Editing a small helical binder against a DUF2730 family protein

The target was a DUF2730 family protein from Gammaproteobacteria, or possibly one domain of it, and the starting design was a 68-residue minibinder with three helices.

Target sequence: MLEALDFIQRHWAIVVTVGGAVWTYFWLTMDSKYARKSDVADLRKAIETNEKSLSEVKGELRHLPTSKEVADLRLLMTEMKGKTDVLNTNIGSLNHQVKLLIEKEVNKE

Starting design: SREELIARLKAQVEALDRLERNADDPDVRENLRLQKKINEALIELLETGEESVRDVREPLREYLEFLS

Predicted starting complex, target first:
């Protein structure tokens, strides 16, 4: 008992450093996970808003004379919508799988 | 209306800028940065018309390459 207390007092800097590192790691891990989930939700909303905006701008392009450059632009807008729809779906599927995995871990016997 | 669309795009640029600065994931941050560039180019297109069509194609291609 006395030797254990003496060891702690002599090595207080080590104990504080290790404890601090563990605390920092845990905090960074939790903060990163929450920030990542929030980042993904914000990204999905931004994608949906941009797709709506793109569709509206594409409608405004109808008032311009048709040219090769305008046609190329319309094609790029259509391609962007297709790729972002897939991305948004994939993000949603991944979030669902992570949620199921977390629930499975919590429900372990 | 065209003016309403421009105002919404300007608001979206500000929102994207805020989200970009606050994002921790570098891939999410880059996605938001590229979306912001696209919206800025769309605003210019609506304000100046056909002369800016070329300027909108570049950010769109960059974004598509990023997603591939």

The binder lay across two helical stretches of the target. Its first two helices and their connecting loop followed the target from A35 to E60, while its third helix covered the target from E69 to T84. Greasy contacts were mixed with salt bridges, including binder R8 to target E56 and binder R57 to target D72.

All structures and effects on binding here are a prediction model's presumably reasonable guesses, and none was measured. Each mutant was made from, and compared with, the best design so far, called the template.

The first mutant carried I38->M and L64->P, and predicted binding was far lower. Binder I38 had rested against the target's M80, and binder L64 against the target's E79, M80 and K83. The model could not place the mutant reliably. Proline tends to break helices, making it a suspect in helix 3, but the edits were not separated.

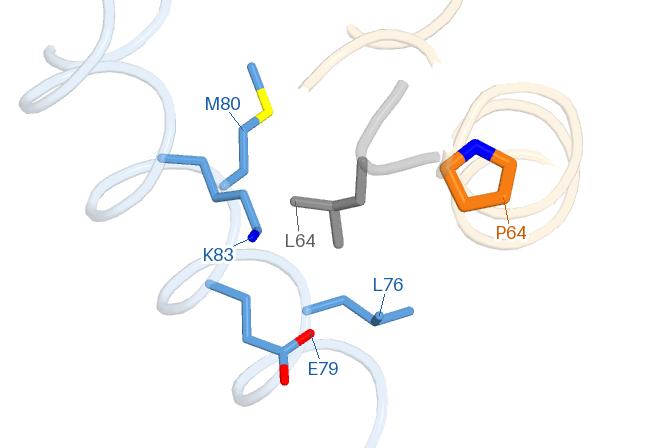
L64->P laid onto the template's pose near target L76, E79, M80 and K83, with the old side chain gray, the new one orange and target residues blue. Only one of the repeated predictions is pictured each time, with dashes for its possible hydrogen bonds; a bond that most other predictions lack is treated as absent in the text.

Next came D24->Y with L64->F, for a large predicted loss of affinity. Binder D24 had sat in the loop beside the target's A35 and D39. With no trustworthy pose, the contacts could not show whether either aromatic ring was too bulky.

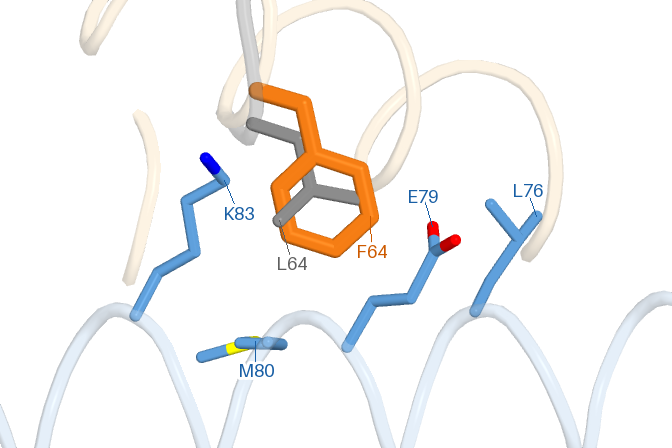
L64->F laid onto the template's pose near target L76, E79, M80 and K83.

D24->H alone yielded a binder expected to grip the target more firmly. Histidine kept the contact with the target's A35 and the backbone hydrogen bond to its D39, but no longer put a negative charge beside that aspartate. Relief of this repulsion probably explained the gain, and the mutant became the template.

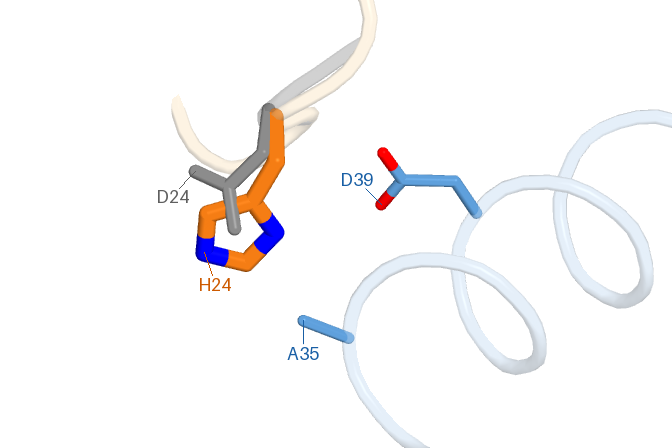
D24->H beside target A35 and D39.

After L9->N, the computed affinity was about the same. Both side chains only grazed the target's S53 and V57 from helix 1, so the position seemed to contribute little directly. The template stayed.

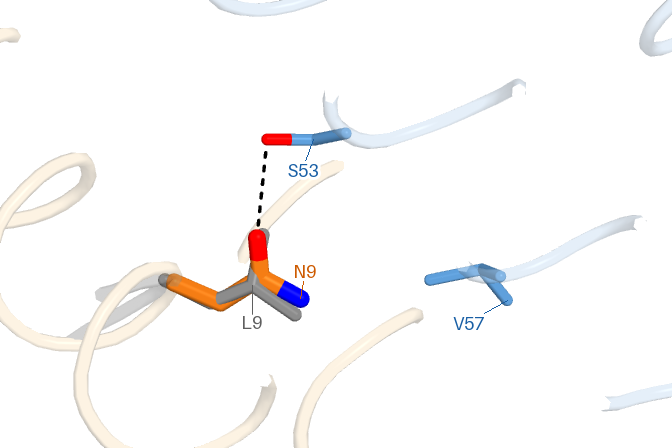
L9->N beside target S53 and V57.

The model estimated that L32->P greatly diminished binding. Leucine had leaned on the target's L43, which proline hardly reached. Nearby, binder D25 lost its backbone hydrogen bond to target D39, and binder V28 lost target L43. Proline lacks the backbone NH that a helix needs, so it probably distorted helix 2.

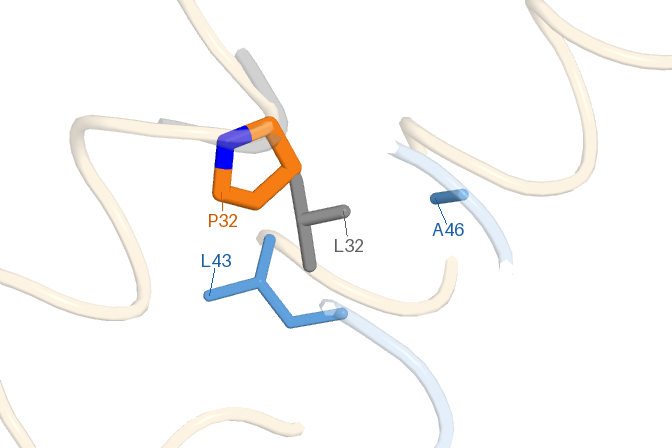
L32->P beside target L43 and A46.

For Q35->I with L42->M, predicted binding was higher. In helix 2, position 35 traded contact with the target's A46 for its N50. Binder L42 had met the target's V57, whereas methionine also reached its S53 and L54. The longer, flexible chain may have filled this partly greasy patch better, though the credit belonged to the pair. Both edits joined the template.

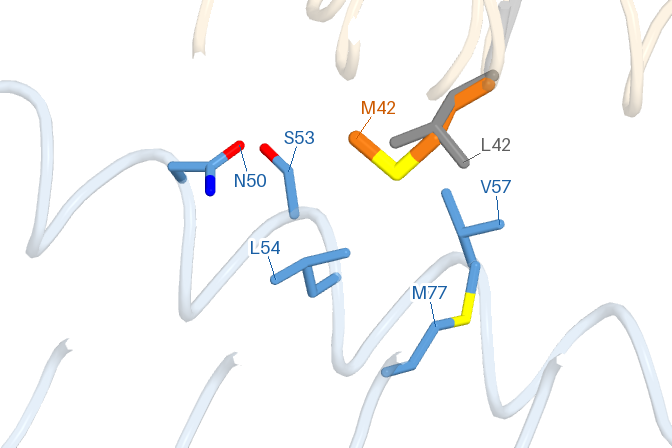
L42->M among target N50, S53, L54, V57 and M77.

N31->F was then combined with L64->Y, and the predicted outcome was a large loss of affinity. Binder N31 had touched the target's L43, and the mutant had no dependable pose. A ring at binder position 64 again accompanied a failure, which suggested a poor fit near the target's M80 without proving it.

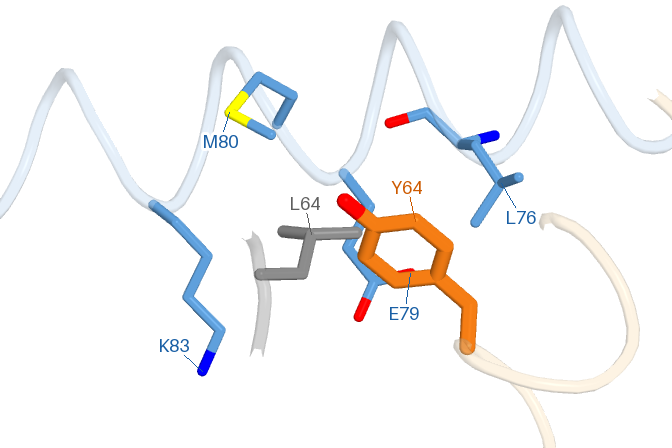
L64->Y laid onto the template's pose near target L76, E79, M80 and K83.

N22->K with M42->N gave a binder modelled to hold the target far less firmly. Binder N22 had only brushed the target's D39, while binder M42 had covered its S53, L54 and V57. The new pose was uncertain, but putting a short polar group against that leucine and valine seemed the likelier cause.

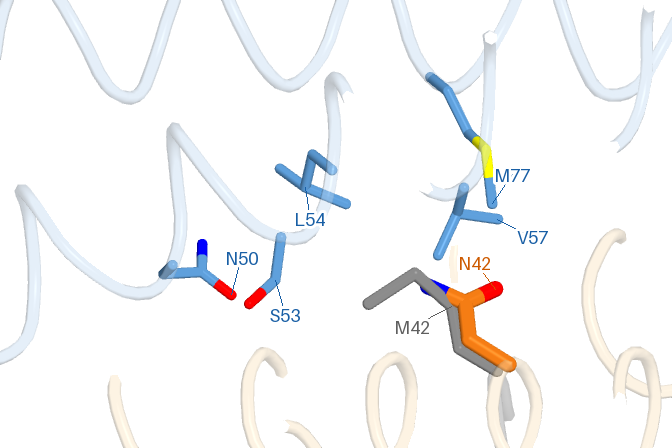
M42->N among target N50, S53, L54, V57 and M77.

After R2->A and L46->M, the expected affinity was far lower. Binder position 2 was marginal to the interface before and after, near the target's E60. Binder M46 kept leucine's contact with that glutamate and added the target's V57, while binder R57 lost the target's L73. Removing a positive charge near an acid might have hurt, but these contacts did not explain so large a drop.

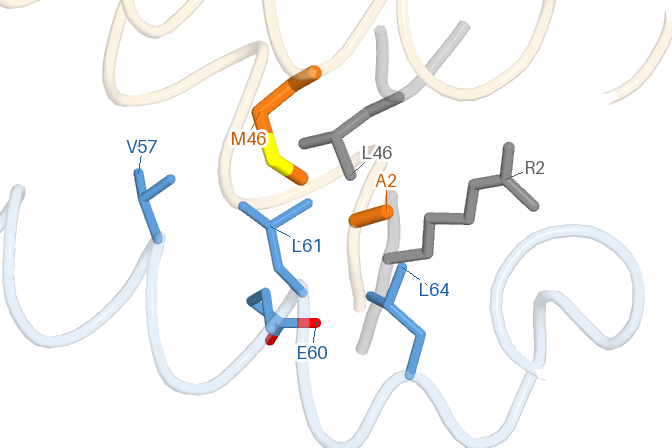
L46->M and R2->A near target V57, E60, L61 and L64, with the old binder laid onto the new pose.

The model estimated that H24->L with R57->K left binding about unchanged. Leucine preserved the loop's backbone hydrogen bond to the target's D39, consistent with the idea that losing the acid mattered more than gaining histidine. Lysine kept arginine's contacts with the target's D72, L73 and L76 and added a salt bridge to its E69, with no net benefit for the pair. Neither edit was kept.

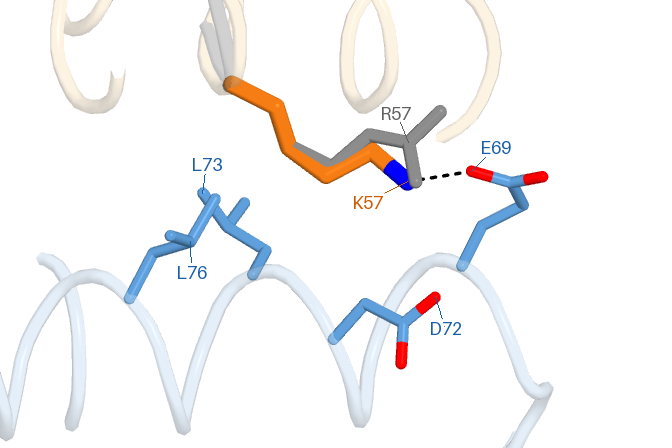
R57->K beside target E69, D72, L73 and L76.

For V56->W with R61->Y, computed binding was far lower. In helix 3, binder V56 had nestled against the target's L73, and binder R61 had lain on its L76 and paired with its D72. The model found no convincing placement. Crowding by tryptophan and loss of the charge pair were both plausible causes.

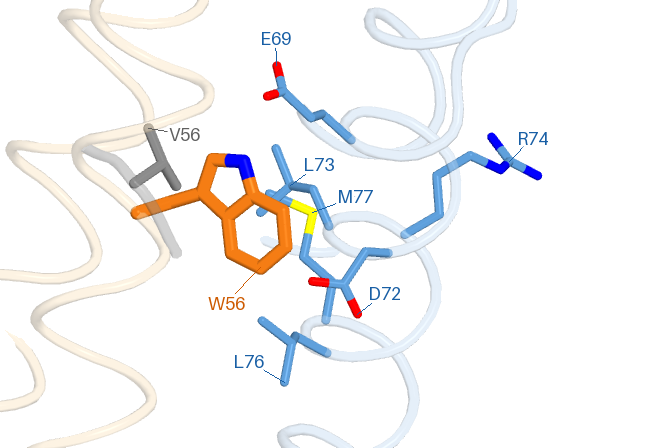
V56->W laid onto the template's pose near target E69, D72, L73, R74, L76 and M77.

With L32->F, the prediction was essentially no change in affinity. The ring kept leucine's contact with the target's L43 and spread to its D42 and A46. The site apparently had room for a larger group but did not reward it, and leucine stayed.

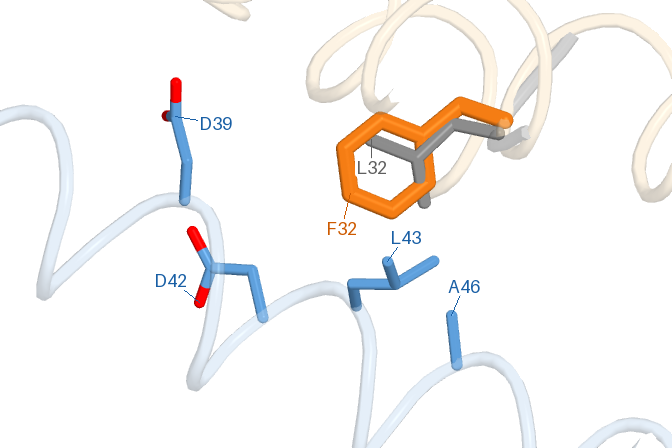
L32->F beside target D39, D42, L43 and A46.

L19->Q with R54->K yielded a binder expected to grip about as firmly as the template. Glutamine lay against the target's D42 as leucine had. Lysine lost arginine's salt bridge to the target's E69 and found no steady partner, suggesting that this bridge was dispensable. The template was unchanged.

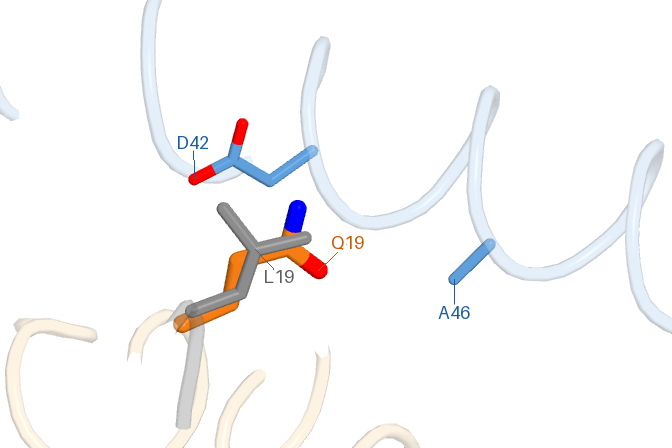
L19->Q beside target D42 and A46.

After L64->M alone, the predicted affinity was lower. Methionine kept the target's E79, M80 and K83 and added its L76, while binder R57 lost its salt bridge to target D72. Leucine's compact, branched shape may have seated helix 3 better despite its shorter reach.

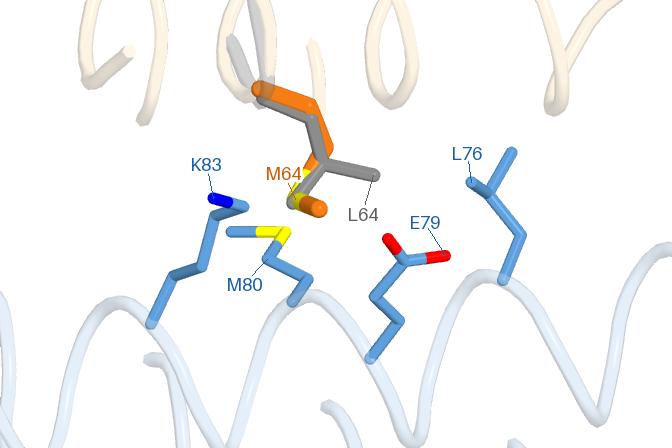
L64->M beside target L76, E79, M80 and K83.

The model estimated that R8->M with L9->I sharply reduced binding. Methionine gave up arginine's salt bridge and only skimmed the target's S53 and E56, while position 9 remained peripheral. Farther away, binder L60 lost the target's L76. Since position 9 had tolerated asparagine, the lost bridge was the stronger suspect, although isoleucine could have disturbed the helix.

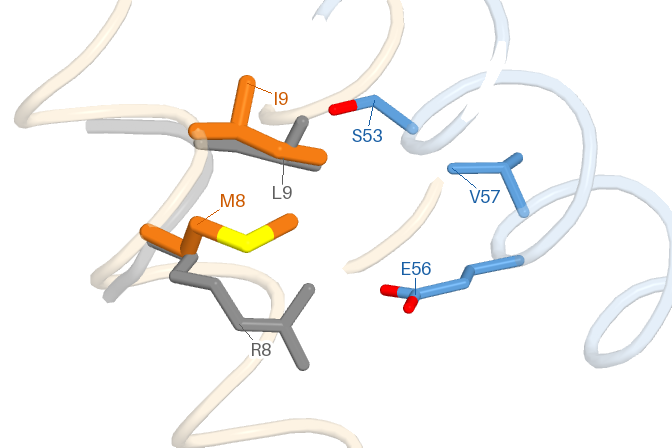
R8->M and L9->I beside target S53, E56 and V57.

For N31->H with R57->I, modelled binding was higher. Histidine touched the target's L43 as asparagine had, though binder L32 lost that contact. Isoleucine dropped the salt bridge to the target's D72 but stayed against its L73 and L76. A compact hydrophobic side chain may suit those leucines better than a long charged one, but neither edit was tested alone. Both entered the template.

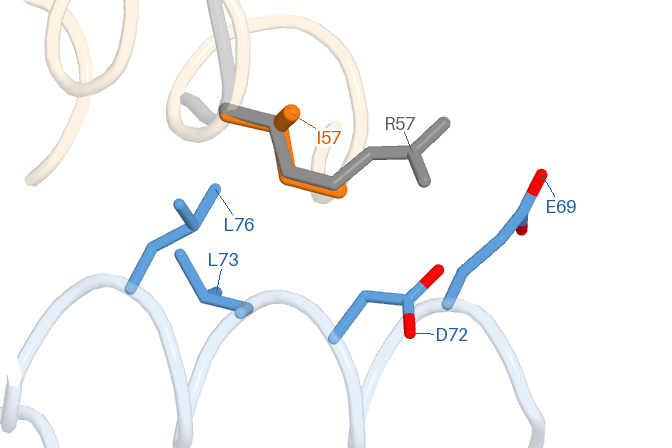
R57->I beside target E69, D72, L73 and L76.

I38->E brought a large predicted loss of affinity. In the template, this helix 2 isoleucine lightly touched the target's N50, L54 and M80. Glutamate made a hydrogen bond to that asparagine, while binder M42 lost the target's S53. The new bond probably could not repay the cost of placing a charge in greasy surroundings.

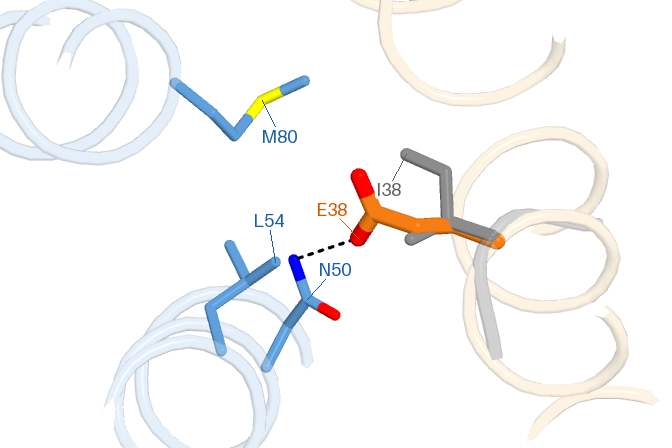
I38->E beside target N50, L54 and M80.

The best design overall carried D24->H, N31->H, Q35->I, L42->M and R57->I. It was predicted to bind far better than the start, with a confidently modelled interface.

Final design: SREELIARLKAQVEALDRLERNAHDPDVREHLRLIKKINEAMIELLETGEESVRDVIEPLREYLEFLS

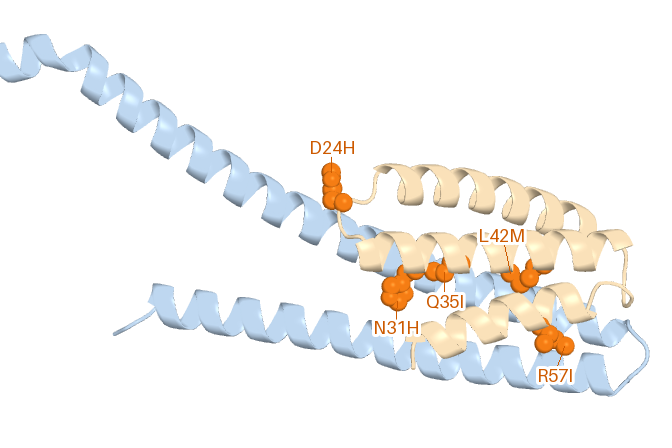
The whole final complex, with the target pale blue, the binder pale orange and side chains that differ from the start as orange spheres.

Against this target, the predictions favor hydrophobic side chains of moderate size along the main contact surface. Binder M42 covers the target's L54 and V57, with binder I35 and I38 nearby. Binder V53, V56, I57, L60 and L64 follow the target's greasy strip of V70, L73, L76 and M80, and leucine was preferred to methionine at position 64. Binder V28 and H31 meet the target's L43.

Around the edges, the predictions favor a non-acidic residue at binder position 24, with the loop backbone bonded to the target's D39, and probably an arginine at binder position 8 facing the target's E56. Salt bridges from binder positions 54 and 57 appear optional. They argue against proline in the helices and an acid at binder position 38 and, less certainly because those edits came in pairs, against a small polar residue at 42 or large rings at 56 and 64.